The target was an aldolase from Pseudomonadota: MIENHALARIRAGGVALGLGVHHLRTAATGMLAEAAGVDWLFIDAEHGGFSEDQATQVAIAALPTRVTPIVRVCKGALDQAPRVLDNGAMGVVIPHIDTAEEARAVVEACKYPPLGHRSLGGPCAQAGYAALPAGELMAEMNKRLLTIVMIETPQAVENAEAIAAVPGIDCLMIGTSDLTAEMGIPGQIGHERVKAAYAAVIGACRKHGKITGMGGVYDEQNAPVYIGMGARLVLSGSDHALLMGALKARTGFLRSITV

The starting binder was a nanobody, numbered here sequentially along its chain: QVQLVESGGGSVQAGGSLRLSCVASGDFGSIFTVGWFRQAPGKEREGVAALDLFEDKPYYADSVKGRFTVSLDNAKNTVYLQMNSLKPEDTALYYCAASKDEGSDWVDEKSYDYWGQGTQVTVSA

Predicted complex (target, then binder):
Amino acid sequence: MIENHALARIRAGGVALGLGVHHLRTAATGMLAEAAGVDWLFIDAEHGGFSEDQATQVAIAALPTRVTPIVRVCKGALDQAPRVLDNGAMGVVIPHIDTAEEARAVVEACKYPPLGHRSLGGPCAQAGYAALPAGELMAEMNKRLLTIVMIETPQAVENAEAIAAVPGIDCLMIGTSDLTAEMGIPGQIGHERVKAAYAAVIGACRKHGKITGMGGVYDEQNAPVYIGMGARLVLSGSDHALLMGALKARTGFLRSITV
Amino acid sequence: QVQLVESGGGSVQAGGSLRLSCVASGDFGSIFTVGWFRQAPGKEREGVAALDLFEDKPYYADSVKGRFTVSLDNAKNTVYLQMNSLKPEDTALYYCAASKDEGSDWVDEKSYDYWGQGTQVTVSA
């Protein structure tokens, strides 16, 4: 059985640092991320332009590394969630979950009985294609594979405790950029309403033994605040943004040289 | 190091327009965000507008939304603040600021690494 290294780090009291994968569609992605100190991949099949096959190829190739591959699927394509979980993903992110009813539908799709109704697909990469008894395989997958829902609206924040209470939800991940937009304060990630939302979600997760995740906060002013409050499954940025930033810095310097 | 120089300030009557310029020199390629701040007499400095240079995405304070427009001229390394329908309460010293950090809070002064000296805007009733 492949270890969920990101989950293990969080359970040991640490912070798991993730890379948003929008454009790196190569088998090398997990190896590159590992060398850079990344603990998990956020393979974005919603905004990253990945086909399901491309997402699972990147996920499978990451399994031998210490980097945990997690795939975000579209809300309207919940049927894709069990397919990526069958094919190498160590977790799935479902965006824009506002209610406990929506969260229960996610669990029904993503977890095996008795938690949900995910259908058993046979041997998988996460088990090394080992022939395990079905009951053992189902129980281990329910523990190791993360079912993550995104909290991106004021309604979702109001419902955070009800969502966190749903058996089989593992993580509430705050989509901070979208949350600020839904609040009518786009880009104000340090606003008191955003801090209050983080407090509410973290409190709900702590009460129900769930993980709090964070996306869209990378800066020196706010990241220490929200990580200090309790965010643990934390995005460090996206592949294309980090590459563009480094390229801009390098070309800016080289172009400034007088010839 | 990045140097920022504001220009285009001045006096106008209410309802008038001004365009502020922020000319950047040095390592401007490392900048993710350019912000405009203002400080009225006796008040604290406040965020007015910002432009995320990576996503080309503008942000505005509610008090200026629909009246002010921020834009970038890449060829000149210049960020503009077009101010239309000016009101007396827009009277302030206007500052250009730049941030190296992705995902920073655009209204937070602490997020900005480089600052200009400011340009005065005065709007008469």

All structures and effects on binding described here came from computer prediction, not from experiments at the bench.

## Trial 1: D105→E and S111→R

Two swaps in the binder's CDR3 loop, D105→E and S111→R, were predicted to weaken binding sharply. In the starting design, which served as the first parent sequence, D105 lay against the target's Q188 and I189 and hydrogen bonded to the backbone of I189 and G190. The binder's S111 only grazed the target's D219 and Q221.

The model could not place the variant with confidence, so there were no new contacts to compare. Glutamate keeps aspartate's charge but is one carbon longer, which may have carried it past the backbone groups that D105 reached. The much larger arginine could also have been responsible. Neither swap was kept.

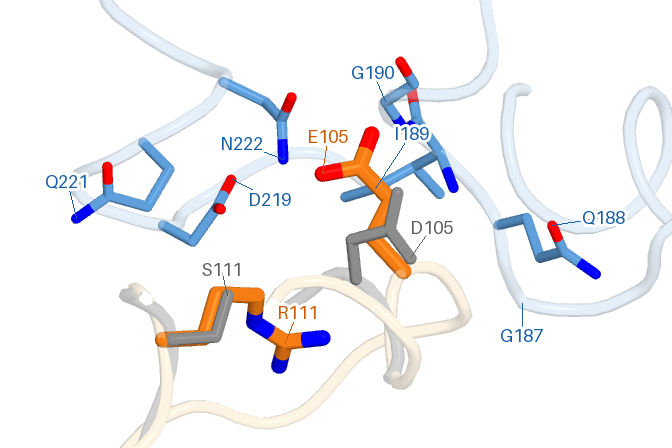
D105→E and S111→R laid onto the earlier design's pose near target residues G187 to G190, D219 and Q221, with old side chains in gray, new ones in orange and the target's residues in blue. These views use one predicted model apiece and draw its polar contacts as dashes; some don't hold up in repeat predictions, and the text doesn't count them.

## Trial 2: F54→I and D101→S

With F54→I in CDR2 and D101→S in CDR3, the nanobody was more likely to bind, by the model. F54 had rested on H240, A241 and M244 in a target helix. I54 kept A241 and M244, gave up H240 and reached K248, farther along the helix. A compact, branched side chain may have suited this surface better than a broad ring.

The binder's position 101 had no lasting contact with the target as either residue, although the nearby S104 now settled against the target's D219. Losing a negative charge might have helped CDR3 approach that acidic residue, but the two swaps could not be credited separately. Both entered the parent sequence.

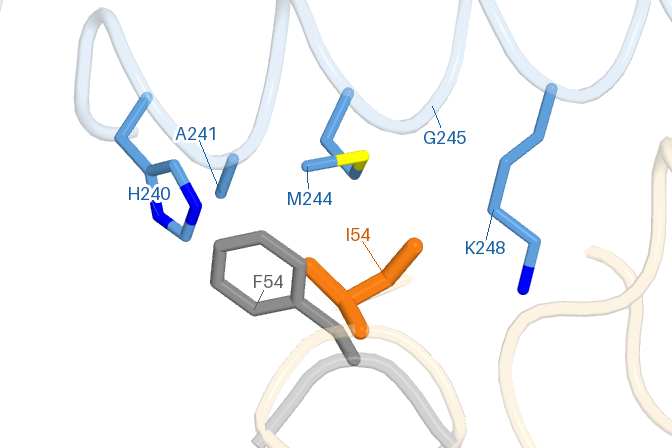
F54→I beside the target's H240, A241, M244, G245 and K248.

## Trial 3: I54→F, V107→S and D108→S

Combining I54→F with the CDR3 swaps V107→S and D108→S was expected to reduce affinity. The restored phenylalanine returned to the target's H240, A241 and M244 and let go of K248. S107 still touched the target's Q188, though with less nonpolar surface to offer than valine, and S108 lost the faint contact that D108 had made with the target's Q221.

Meanwhile, the binder's G103 gained backbone hydrogen bonds with the target's Y218 and D219. Extra hydrogen bonds did not guarantee a better design, and poorer packing elsewhere may have outweighed them. The parent sequence stayed as it was.

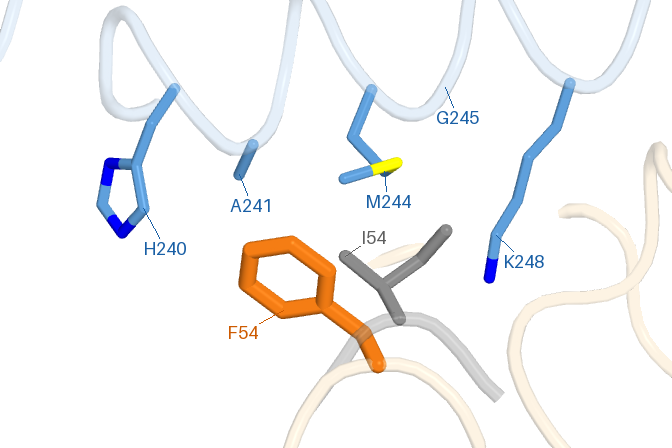
I54→F with the target's H240, A241, M244, G245 and K248.

## Trial 4: E55→Y and S104→K

A large drop in predicted affinity followed E55→Y in CDR2 and S104→K in CDR3. In the parent sequence, E55 had just brushed the target's H240, while S104 sat against the target's D219.

A lysine near an aspartate might seem to promise a salt bridge, but no reliable complex emerged. The long side chain may not have fitted where serine had, or tyrosine may have been too bulky beside H240. Both swaps were dropped.

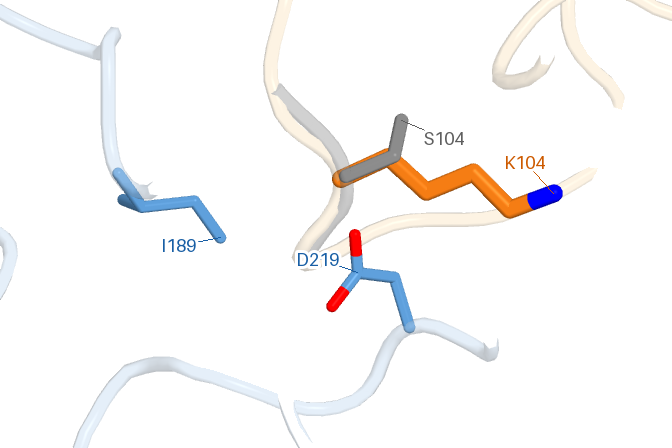
S104→K near the target's I189 and D219.

## Trial 5: S30→K and D105→A

The pair S30→K, in CDR1, and D105→A left the nanobody far less likely to bind, by the model. S30 had been only in light contact with the target's A249, whereas D105 had leaned on Q188 and hydrogen bonded to the target's backbone at I189 and G190.

The variant's position on the target was uncertain. Alanine has no side-chain oxygens to accept hydrogen bonds, so the loss of that anchor was a plausible cause, although the lysine may have contributed. The parent sequence was retained.

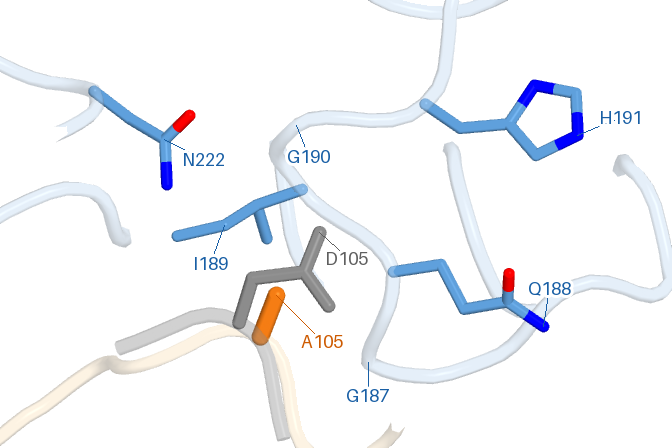
D105→A beside the target's G187 to H191 and N222.

## Trial 6: E55→D and D105→G

E55→D and D105→G together were predicted to weaken binding severely, and the model found no convincing way to dock the result. The first swap kept the charge but shortened a side chain that only just reached the target's H240. The second removed the side chain that had engaged the target's I189 and G190 backbone, and probably made CDR3 more flexible as well.

Longer and shorter replacements for D105 had now fared alike, which suggested a need for aspartate's particular reach and chemistry, though each had come with another swap. Neither change was carried forward.

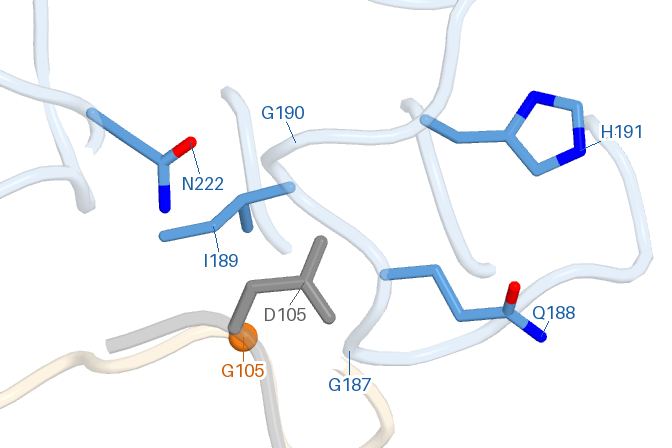
D105→G with the target's G187 to H191 and N222.

## Trial 7: I31→V and F32→Y

Two conservative swaps in CDR1, I31→V and F32→Y, were expected to enhance affinity. V31 skimmed the target's K248 just as I31 had, and Y32 lay on the target's G245 just as F32 had.

A glycine in a helix leaves a flat patch that an aromatic ring can cover, and tyrosine preserved that arrangement while adding a hydroxyl group. The unchanged contacts did not explain the gain, however, or show which swap produced it. Both joined the parent sequence.

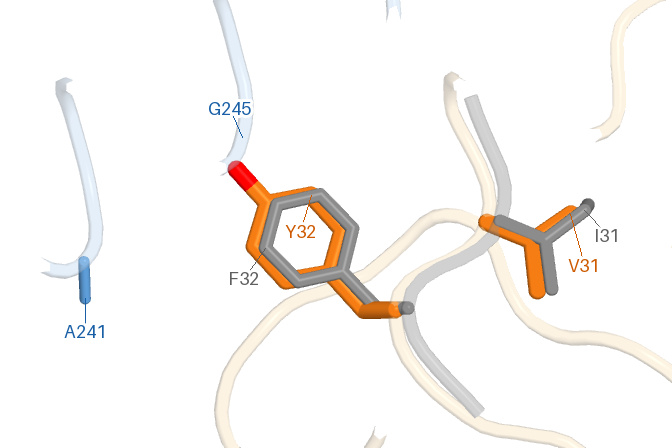
F32→Y and I31→V near the target's A241 and G245.

## Trial 8: I54→F and S104→A

The model rated a variant carrying I54→F and S104→A as less likely to bind. Phenylalanine again traded the target's K248 for H240 while holding on to A241 and M244. In this parent sequence, S104 made only glancing contact with the target's G187, I189 and D219, and A104 kept G187 and D219.

A backbone hydrogen bond between the binder's G29 and the target's A249 also disappeared. One reading was that the larger ring changed how the binder sat along the helix, but the alanine's share could not be separated out. The variant was set aside.

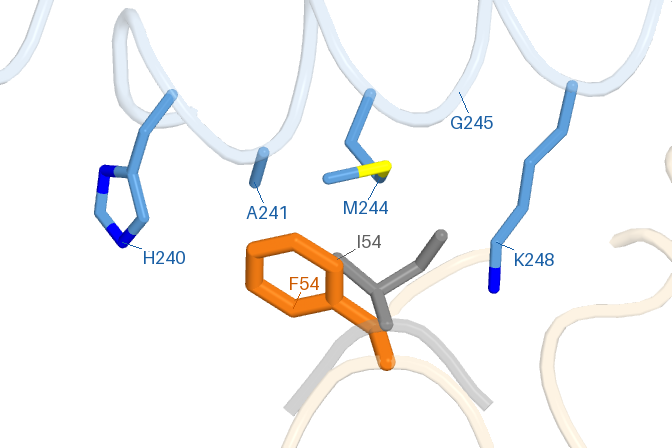
I54→F alongside the target's H240, A241, M244, G245 and K248.

## Trial 9: V31→I and K57→T

V31→I, paired with K57→T in CDR2, was predicted to leave binding about the same. V31 had made slight contact with the target's K248, and K57 with the target's S177. Neither replacement touched the target consistently.

Both positions seemed to lie at the margin of the interface, where these changes mattered little. That hinted that Y32 had been the more useful swap in trial 7, without proving it. The parent sequence kept V31 and K57.

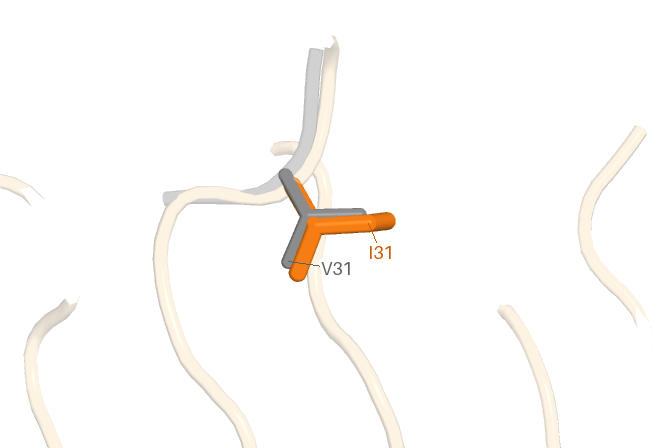
V31→I, with no target residue close enough to be drawn.

## Trial 10: G29→A and I54→F

Affinity was expected to fall steeply with G29→A in CDR1 and I54→F. The binder's G29 had formed a backbone hydrogen bond with the target's A249, while A29 instead pressed against K248. F54 lay on the target's M244, G245 and K248, without the A241 contact that isoleucine had made.

Glycine can adopt backbone shapes that are costly for other residues, so even an added methyl group may have reshaped CDR1. Together with the ring at 54, it may have shifted the binder's seat on the helix. Both swaps were discarded.

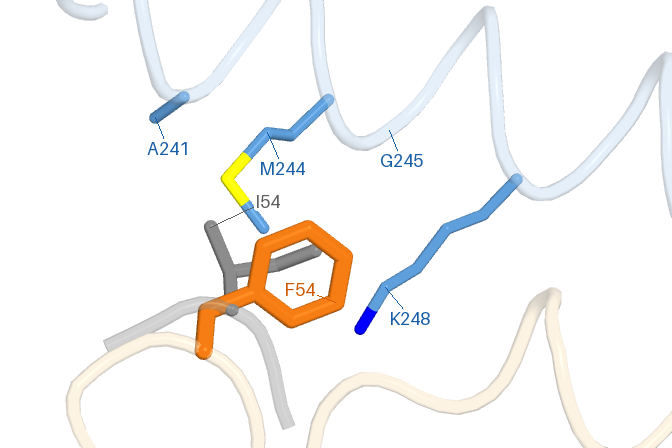
I54→F next to the target's A241, M244, G245 and K248.

## Trial 11: S30→N, S104→G and D105→H

The triple swap S30→N, S104→G and D105→H was predicted to weaken binding greatly. Both serines had made only marginal contacts, S30 with the target's A249 and S104 with its G187, I189 and D219. D105 had still been hydrogen bonded to the target's I189 and G190 backbone.

No dependable binding geometry was found. Histidine can form hydrogen bonds, but its ring is larger than a carboxylate and usually uncharged, so it was probably a poor stand-in. Glycine next door may also have loosened the loop. The parent sequence was unchanged.

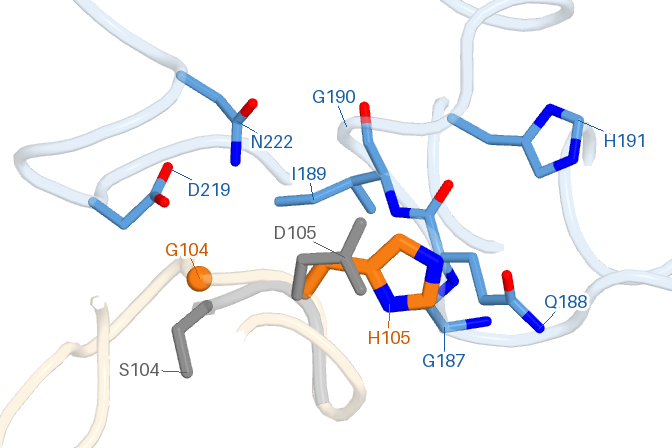
D105→H and S104→G laid onto the earlier design's pose, near the target's G187 to H191, D219 and N222.

## Trial 12: E55→Y, D108→W and S111→T

By the model, E55→Y, D108→W and S111→T made binding much less likely. In the current parent sequence, E55 hydrogen bonded to the target's H240, while D108 and S111 sat at the fringe of the target's Q221.

The model could not settle on a complex. Tyrosine may have disrupted the pairing with H240, and tryptophan brought considerable bulk to a polar edge. E55→Y had also been part of trial 4, which cast suspicion on it without isolating it. None of these swaps was kept.

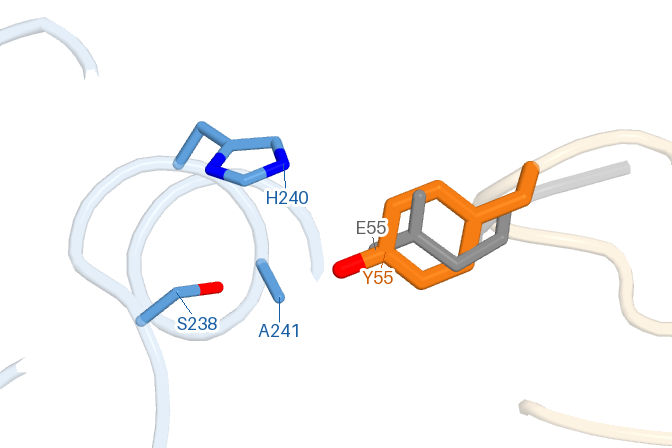
E55→Y near the target's S238, H240 and A241.

## Trial 13: E102→F, S104→A and D113→N

Three CDR3 swaps, E102→F, S104→A and D113→N, were predicted to strengthen binding. E102 had packed only against the target's Y218. F102 kept that contact, extended to G237, A241 and L242, and formed a backbone hydrogen bond with D219. The binder's S101 also gained a hydrogen bond to the target's E220.

This largely nonpolar patch, next to acidic residues, plausibly suited a phenyl ring better than a carboxylate. A104 only brushed the target's G187 and D219, and position 113 had no stable contact before or after. F102 was therefore the likeliest contributor, though it was never tested alone. All three swaps entered the parent sequence.

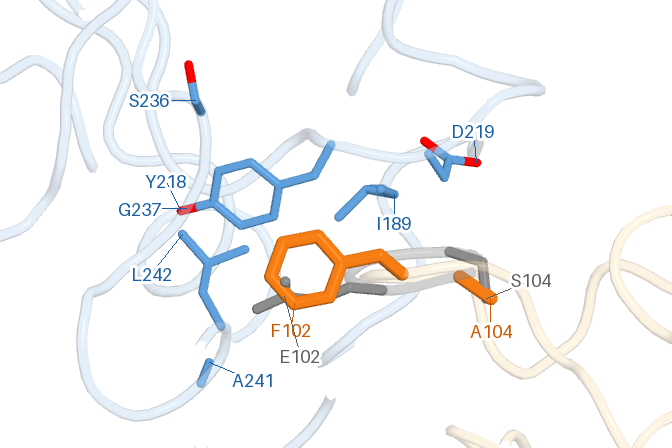
E102→F and S104→A among the target's I189, Y218, D219, S236, G237, A241 and L242.

## Trial 14: V31→Q and I54→F

V31→Q with I54→F was expected to reduce affinity drastically. V31 had been at the edge of the target's K248, and I54 had covered A241, M244 and K248. The variant could not be positioned reliably.

Every return to phenylalanine at 54 had now accompanied a predicted loss, each time with different partners, which strengthened the case for isoleucine. The longer, polar glutamine may have added to the damage. The parent sequence stood.

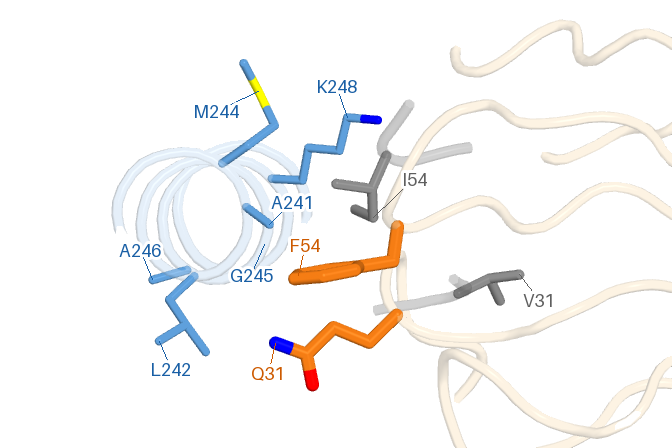
I54→F and V31→Q beside the target's A241, L242, M244, G245, A246 and K248.

## Trial 15: G29→N, L53→D and Y59→I

G29→N, together with L53→D and Y59→I in CDR2, was predicted to weaken binding by a wide margin. G29 had lightly touched the target's K248 and A249, L53 had grazed K248, and Y59 had lain across the target's P186 and G187.

With the resulting complex in doubt, the cause was uncertain too. Isoleucine lacks the flat face that tyrosine presented to the proline and glycine, while the other swaps could have distorted their loops. Placing an aspartate near K248 was not enough to compensate, and the variant was dropped.

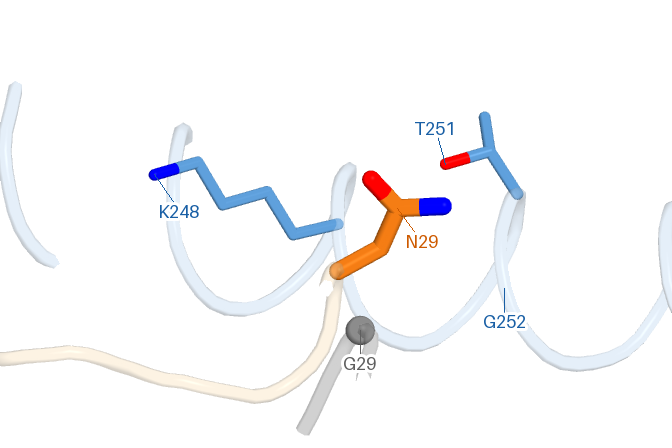
G29→N near the target's K248, T251 and G252.

## What the predictions favored

The best design overall came from trial 13: QVQLVESGGGSVQAGGSLRLSCVASGDFGSVYTVGWFRQAPGKEREGVAALDLIEDKPYYADSVKGRFTVSLDNAKNTVYLQMNSLKPEDTALYYCAASKSFGADWVDEKSYNYWGQGTQVTVSA

It carried I31→V, F32→Y, F54→I, D101→S, E102→F, S104→A and D113→N. The model placed it confidently and rated it far more likely to bind than the starting nanobody.

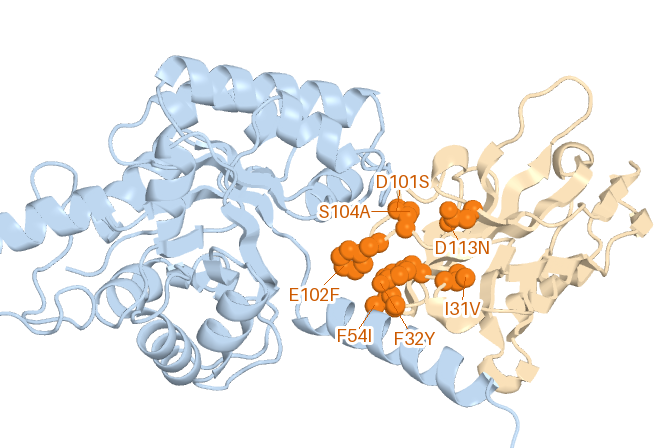
The whole final complex, with the target in pale blue, the binder in pale orange and side chains that differ from the start as orange spheres.

On the target's loop from P186 to G190, the predictions favored keeping the original contacts. The binder's D105 hydrogen bonded to the I189 and G190 backbone, W106 bonded to the P186 backbone and covered G187, Y59 lay on P186 and G187, and V107 rested on Q188.

Along the target's helix, they favored a branched aliphatic residue at binder position 54 against A241, M244 and K248, a tyrosine at 32 over G245, and a glutamate at 55 to pair with H240. Between loop and helix, the preferred design put an aromatic ring at 102 against the target's Y218, G237, A241 and L242, with a small polar S101 bonding to E220.

Since swaps always came in groups, the cautions were inferences. The predictions argued against replacing the binder's D105 or G29, restoring phenylalanine at 54, or putting bulky side chains at 55 and 104.